A binder at this site on a Bacillota transglycosylase has to satisfy two kinds of surface at once. The target's strands offer greasy side chains and backbone groups that need hydrogen-bond partners, while its helices carry lysines and arginines, whose charges are costly to take out of water.

The target sequence is: MLAVCDGNNGCNQEFNLEKLEIEQLDDGIEKTYFKCPNCGKEFIAFYTDEAIRNKQKKIRKLKDANKIERLKKHTAIDMNVLRKRIEQEVI

The starting binder is a nanobody of 117 residues: EVQLVESGGGLVQTGGSLRLSCTASGSIFDFDLIGWYRQVPGTQYELVAGILGRGLILYEDSVKGRFTISRDNAKNTLYLQMNSLKPEDTGMYYCAGIYMPGYLDSWGQGTQVTVSS

The two are predicted to dock like this:
């Protein structure tokens, strides 16, 4: 997969993207991201915590389409809340 | 839930161009990966072009230099400019937004692209 490092504070270099990296943060939070091999800029794909990961495991085991859709929706909300909270603390 | 609607497909001759559009009912910025997928006959869906982590642009190798992905966050619209089209580009193109690690997604209905020789 060809990737381009974003020009806003990125280097605009092209490279092959093979895998994302996972960093363990405090309180069981995992940061899933990619690091540009040319300039070192990080692109955060998403954050999860234990509660979110447990919901994701539950979704894989469910068979009821309505329960799956509701839990996916709650999980997406939780992920957005987590991301915004972490990003506000860094600002 | 965010709904996605594709448009802009059609019939074009080899060497021609098409511009695909994907309009979302909510913010496309909130997806961890948003992009264009196509179904290669006899295989699974493949990512053609995407935006990962709200900034990293991705292209499948066979479209490199010919296709350009872009977005307009104010209009909640994702675009794919397809130039120098080849018969091998023929297929159903889908706009999809994914909350990683791939357990929650939203897909459009697809738009057909047909490239004649």
């Amino acid at each position: 997969m060809l990737a381009v490092c974003d020009g806003n504070n990125g280097c605009n270099q092209e490279f092959n993207l093979e895998k994302l990296e996972i960093e363990q943060l405090d309180d069981g939070i995992e940061k899933t991201y990619f690091k540009c091999p040319n300039c070192g800029k990080e692109f955060i794909a998403f954050y999860t915590d234990e509660a979110i990961r447990n919901k994701q495991k539950k979704i894989r085991k469910l068979k009821d389409a309505n329960k799956i859709e509701r839990l996916k929706k709650h999980t997406a909300i939780d992920m957005n809340v987590l991301r915004k909270r972490i990003e506000q603390e860094v600002i | 839930e965010v709904q996605l609607v594709e448009s802009g497909g059609g019939l074009v001759q080899t060497g021609g161009s098409l511009r695909l559009s994907c309009t979302a009912s909510g913010s496309i910025f909130d997806f961890d990966l948003i992009g264009w997928y196509r179904q290669v006959p006899g295989t699974q869906y493949e990512l053609v072009a995407g935006i990962l982590g709200r900034g990293l642009i991705l292209y499948e190798d066979s479209v490199k230099g010919r296709f350009t992905i872009s977005r307009d966050n104010a209009k909640n619209t994702l675009y794919l400019q397809m130039n120098s089209l080849k018969p091998e580009d023929t297929g159903m193109y889908y706009c999809a937004g994914i909350y990683m690690p791939g357990y929650l997604d939203s897909w459009g209905q697809g738009t057909q692209v047909t490239v004649s020789s």

Numbering runs sequentially along each chain and follows no antibody scheme. All structures and binding effects here are computed, and would take experiments to confirm. Each mutant carries one or more swaps made in the incumbent, the best binder so far, and is judged against it.

The binder's Leu56, in CDR2, rests against the target's Ala3, Phe15, Phe34 and Phe43. If only improvements are worth making, does L56E qualify?

It does not, as predicted binding goes down. The mutant cannot be placed reliably on the target, so its contacts are unknown. A likely cause is the cost of burying a carboxylate among nonpolar side chains.

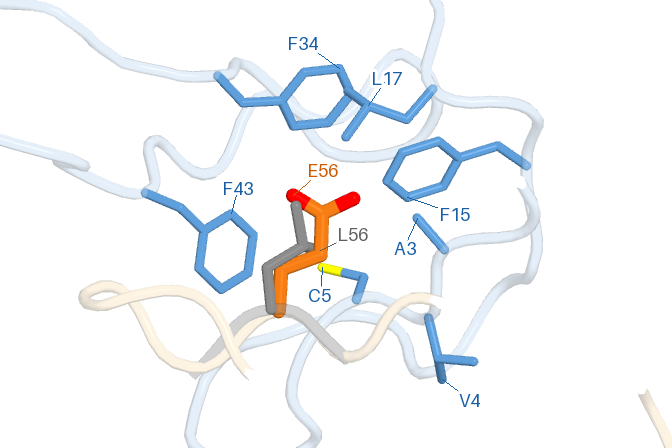
L56E laid onto the incumbent's pose, with the old side chain gray, the new one orange, and target residues including Ala3, Phe15, Phe34 and Phe43 blue. In every panel, a dashed line is a polar contact in that particular model; the text counts only contacts that most of the models share.

Next door in CDR2, Gly55 only grazes the target's Asp6 and Phe43. Does binding go down with G55A?

Yes, it is predicted to drop, and no dependable bound arrangement emerges. Such light contacts do not explain the loss, though the loop may need a backbone shape that glycine adopts more easily than alanine.

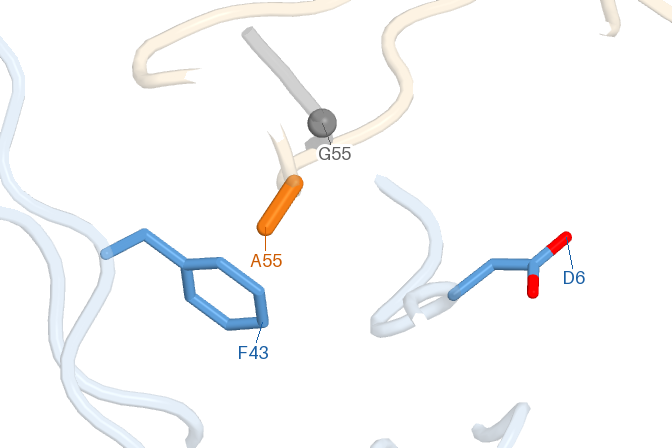
G55A beside the target's Asp6 and Phe43.

The swap L56R puts a positive charge where the binder's Leu56 meets the target's alanine and phenylalanines. Is this a worse binder than the incumbent?

Yes, it is expected to bind worse, and its position on the target is uncertain. Since both signs of charge lose, the patch probably prefers a nonpolar partner.

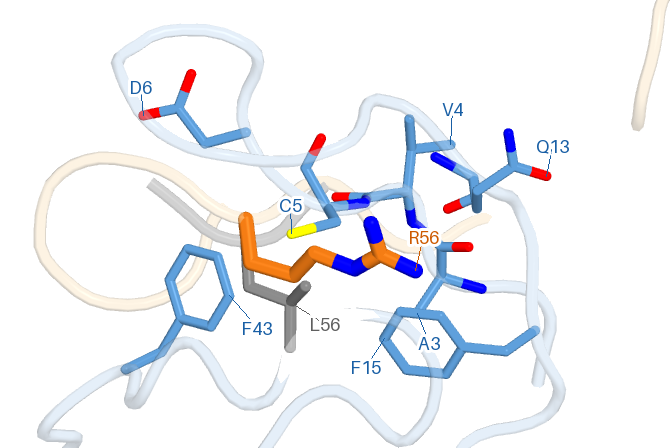
L56R laid onto the incumbent's pose, near the target's Ala3, Asp6, Gln13, Phe15 and Phe43.

Following L56F, which offers those same target phenylalanines an aromatic ring in place of leucine, how does the binder compare with the incumbent?

Its computed binding is weaker, again without a trustworthy pose. Being hydrophobic is apparently not enough, and the larger, flat ring may not fit where branched leucine does.

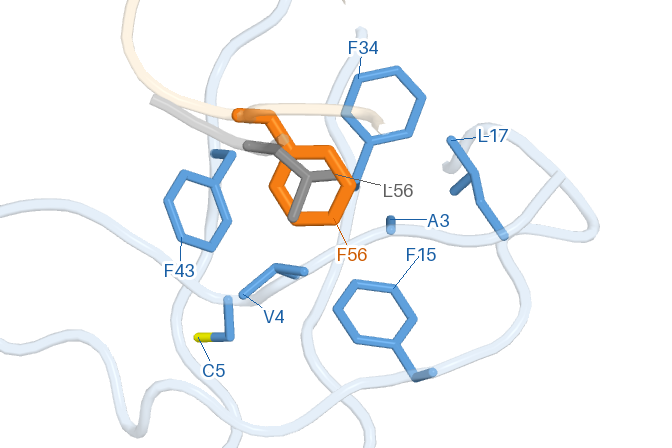
L56F among the target's Ala3, Phe15, Leu17, Phe34 and Phe43.

While the binder's Leu56 covers the phenylalanine patch, its CDR2 neighbour Leu58 lies against the target's Met1 and Ala3. Is the mutant combining L56N and L58H predicted to be the better binder?

No, it is predicted to be worse, and its contacts cannot be assigned. Making both side chains more polar plausibly weakens hydrophobic packing, but neither swap can be blamed alone.

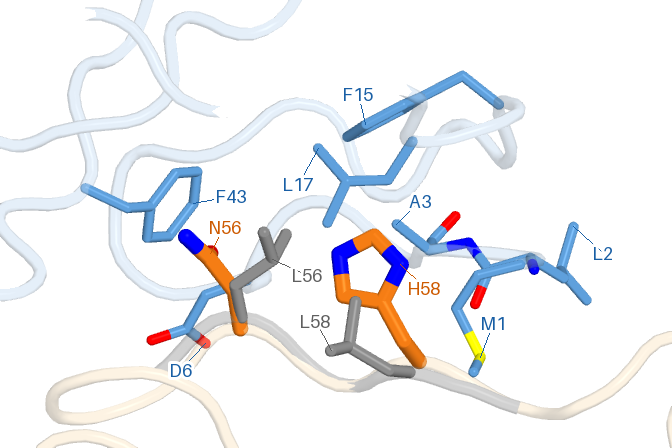
L56N and L58H laid onto the incumbent's pose, with the target's Met1, Ala3, Phe15 and Phe43.

Ile57 in CDR2 forms a backbone-to-backbone hydrogen bond with the target's Val4. On a budget reserved for gains, does I57K earn a place?

It does not, because modelled binding falls. No convincing complex results. Lysine has the same backbone groups, so that bond alone does not explain the loss, and the added charge or lost hydrophobic bulk may matter.

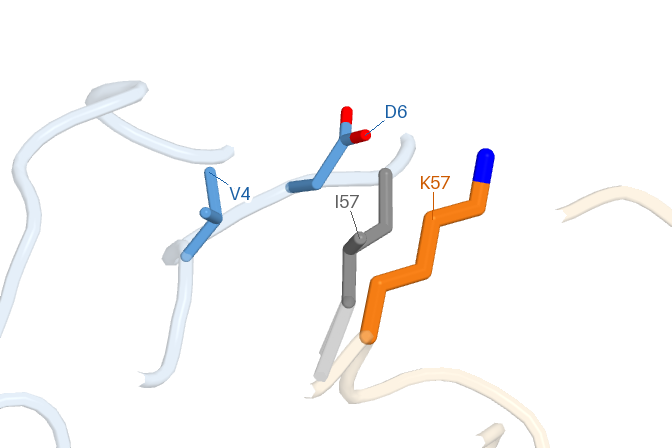
I57K near the target's Val4 and Asp6.

Asp30 in CDR1 forms a salt bridge with the target's Arg83, while Tyr103 in CDR3 leans on the target's Gln56 and hydrogen-bonds to its Arg60. Does introducing D30T with Y103V lower binding?

No, predicted binding holds about steady, and the starting design remains the incumbent. Thr30 finds no lasting partner, while Val103 settles against the target's Lys72 and Thr75. Either the old polar contacts are worth little or the new packing offsets their loss.

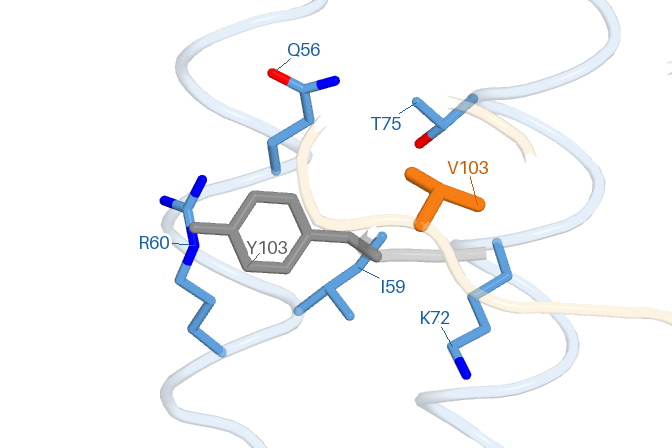
Y103V with the target's Gln56, Arg60, Lys72 and Thr75.

In CDR3, Gly102 has no persistent target contact, and Tyr103 still reaches the target's Gln56 and Arg60. Is the binder worse after G102A and Y103D together?

No, it is predicted to bind better, and both swaps enter the incumbent. Ala102 nestles against the target's Thr75 and Ala76. Asp103 lies along the target's Lys72, making a salt bridge and a backbone hydrogen bond. Elsewhere, binder Leu52 gains contact with target Phe34, and binder Pro101 meets target Thr48 and forms a backbone hydrogen bond with Gln56, while binder Leu104 leaves target Ala76. A small methyl group and a complementary charge plausibly suit this helix, though their contributions cannot be separated.

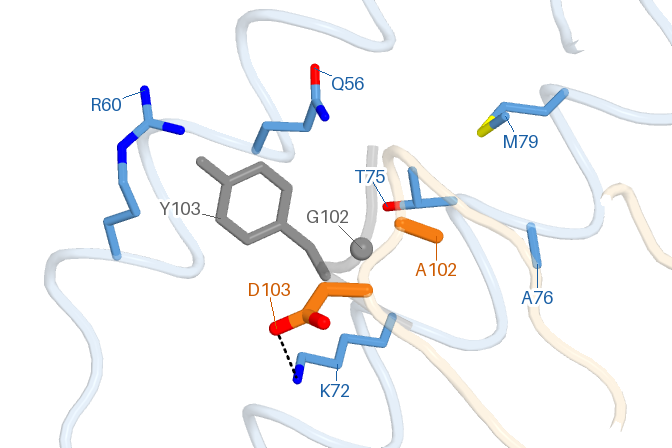
G102A and Y103D with the target's Gln56, Arg60, Lys72, Thr75 and Ala76.

Tyr59 in CDR2 pairs its backbone with that of the target's Leu2 and rests on its Val4. Following Y59E, how does the mutant compare with the new incumbent?

It binds worse in the prediction. Glu59 keeps the backbone bond but trades packing against target Val4 for Leu2, and sits close to the target's Glu14. Repulsion and the missing ring probably outweigh the salt bridges gained elsewhere, from binder Asp32 to target Arg83 and from binder Arg54 to target Glu87.

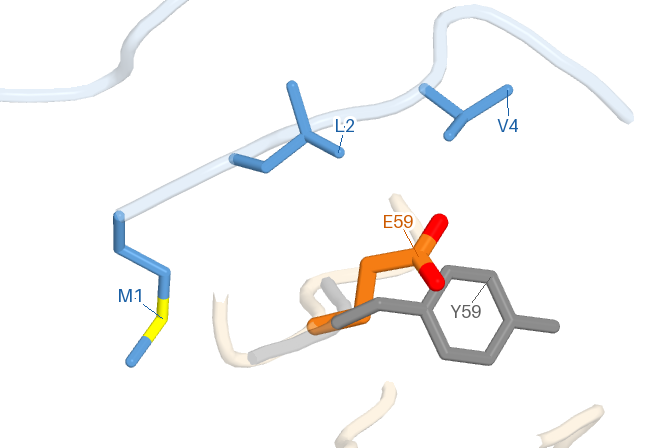
Y59E beside the target's Met1, Leu2 and Val4.

Asp32 in CDR1 just brushes the target's Ala45, Phe46 and Met79. Is the D32E mutant predicted to be the better binder?

No, it is predicted to be comparable, so the incumbent stays. The longer side chain reaches the target's Phe46, while binder Asp103 loses its packing against target Lys72. An acid probably gains little from touching a nonpolar ring.

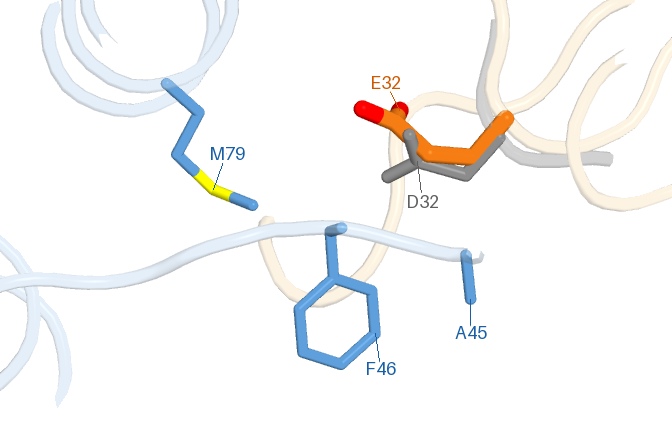
D32E with the target's Ala45, Phe46 and Met79.

In the incumbent, Asp30 of CDR1 touches the target's Asn80 and forms salt bridges with its Arg83 and Lys84. Does the charge reversal D30R qualify as an improvement?

It does not, since computed binding is essentially flat, and the swap is set aside. Arg30 merely skims target Asn80, and binder Leu52 loses contact with target Phe34. The salt bridges seem to add little, perhaps because water competes well for those charges.

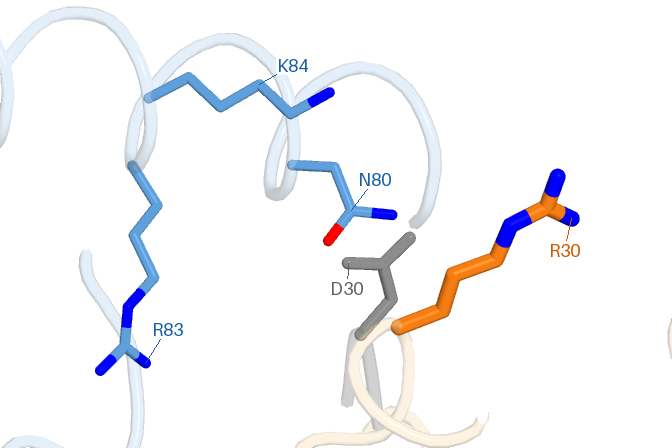
D30R near the target's Asn80, Arg83 and Lys84.

The binder's Ile57 still holds the target's Val4 through a backbone hydrogen bond. If I57L moves the branch point of its side chain, does binding go down?

No, it is predicted to go up, and Leu57 joins the incumbent. The backbone bond persists, and binder Asp32 now rests against target Phe46, but these contacts do not clearly explain the gain. Taken with the lysine result, it suggests a preference for a nonpolar side chain of a particular shape.

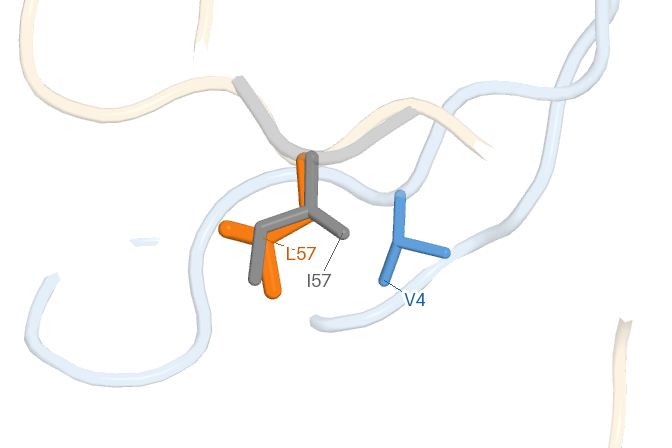
I57L beside the target's Val4.

Arg54 in CDR2 hydrogen-bonds to the backbone of the target's Ala45 and lies against its Arg83, despite their like charges. Does R54E make a worse binder than the incumbent?

Yes, it is predicted to bind far worse. Glu54 keeps no stable contact with the target, not even a salt bridge to Arg83. Arginine's reach and ability to donate hydrogen bonds probably outweigh the repulsion, and the shorter glutamate supplies neither.

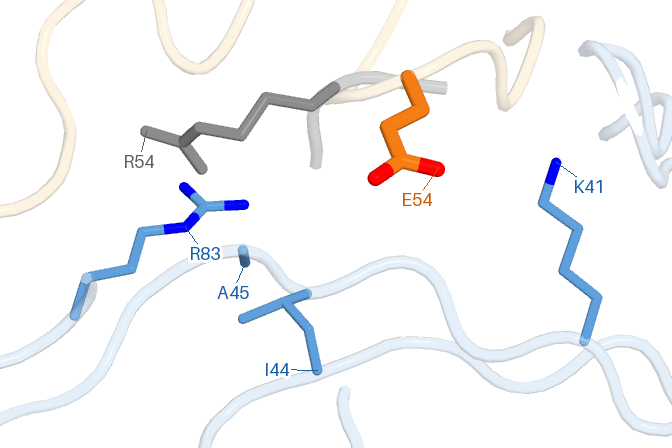
R54E with the target's Lys41, Ile44, Ala45 and Arg83.

Leu58 in CDR2 now touches the target's Met1, Ala3 and Leu17. How does binding compare with the incumbent's after L58I?

It is expected to be weaker. Ile58 keeps target Met1 and Ala3 but loses Leu17, and binder Asp32 slips off target Phe46. Branching nearer the backbone may leave the far side of this hydrophobic patch uncovered.

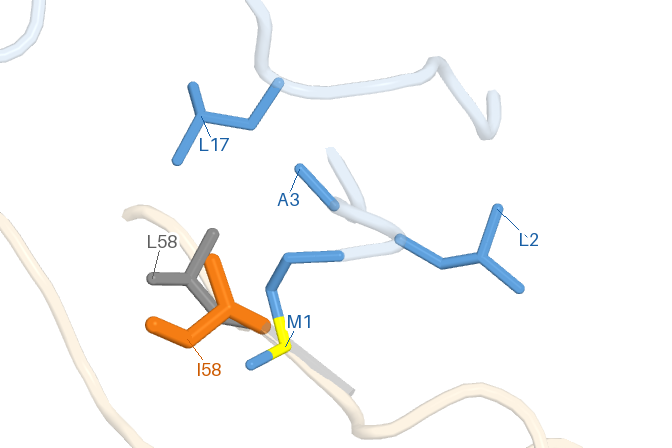
L58I with the target's Met1, Leu2, Ala3 and Leu17.

Pro101 in CDR3 sits against the target's Phe46, Thr48 and Met79 and makes a backbone hydrogen bond to its Gln56. Is the P101G mutant predicted to be the better binder?

Yes, it is predicted to be far better, and it becomes the incumbent. Gly101 keeps the hydrogen bond but gives up the packing. Binder Asp30 gains a hydrogen bond to target Asn80, while binder Asp32 leaves target Phe46. The contacts do not account for so large a gain, but removing the ring may relieve crowding or loop strain.

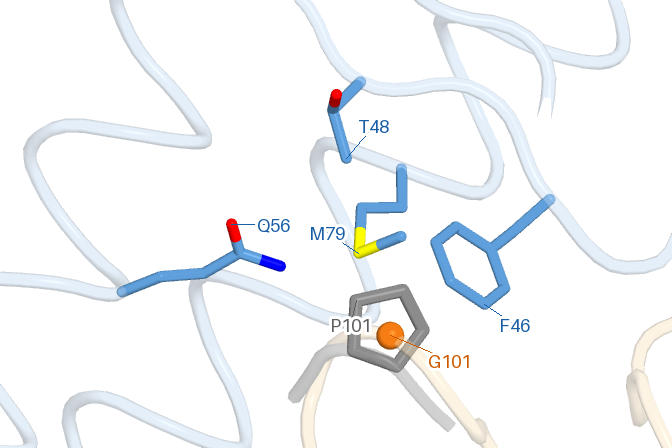
P101G among the target's Phe46, Thr48, Gln56 and Met79.

The binder's Gly101 meets the target through that backbone bond to Gln56. With room only for mutants that improve binding, does G101S make the cut?

It does not, as predicted binding declines. Ser101 keeps the bond and touches the target's Phe46 and Met79, while binder Asp30 loses its hydrogen bond to target Asn80. Proline and serine both add packing yet trail glycine, which suggests that backbone freedom or lack of bulk matters more here.

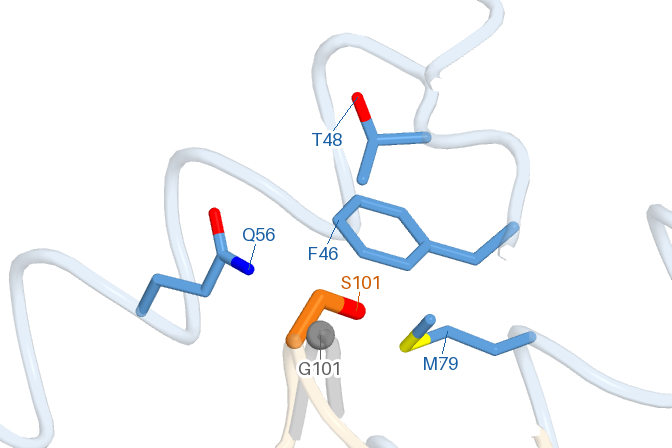
G101S among the target's Phe46, Thr48, Gln56 and Met79.

The best design overall carries I57L, P101G, G102A and Y103D. Its interface is modelled with confidence, and it is predicted to bind far better than the starting nanobody.

Its sequence is: EVQLVESGGGLVQTGGSLRLSCTASGSIFDFDLIGWYRQVPGTQYELVAGILGRGLLLYEDSVKGRFTISRDNAKNTLYLQMNSLKPEDTGMYYCAGIYMGADLDSWGQGTQVTVSS

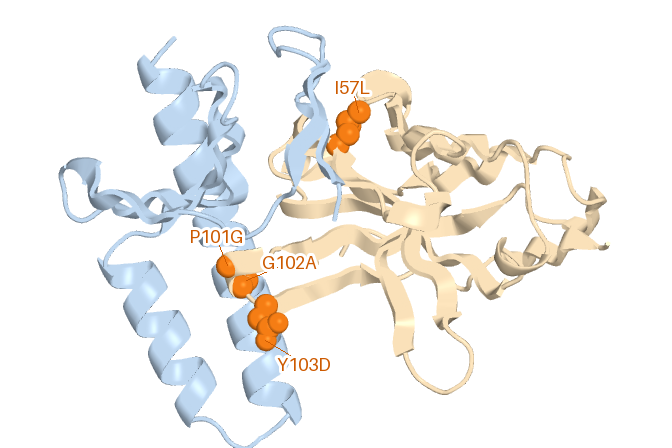
The whole final complex, with the target pale blue, the binder pale orange and the side chains that differ from the start as orange spheres.

Along the target's strands, the predictions favor a CDR2 that pairs its backbone with target Leu2 and Val4 and presents well-fitted nonpolar side chains. Among the residues tried, that means leucine at binder positions 56, 57 and 58, flanked by Gly55 and Tyr59. They strongly favor keeping the binder's Arg54, which reaches the target backbone, over replacing it with glutamate.

Toward the helices, the predictions favor glycine at binder position 101, followed by the jointly introduced Ala102 and Asp103, which set a small side chain against target Thr75 and Ala76 and an acid beside target Lys72. Binder positions 30 and 32 appear more forgiving.

The changes to avoid, on these predictions, are charge or an aromatic ring at binder position 56, lysine at 57, isoleucine at 58, an acid at 54 or 59, and added side chains at 55 or 101. At this site, shape and backbone fit appear to be better guides than extra contacts or simple charge matching.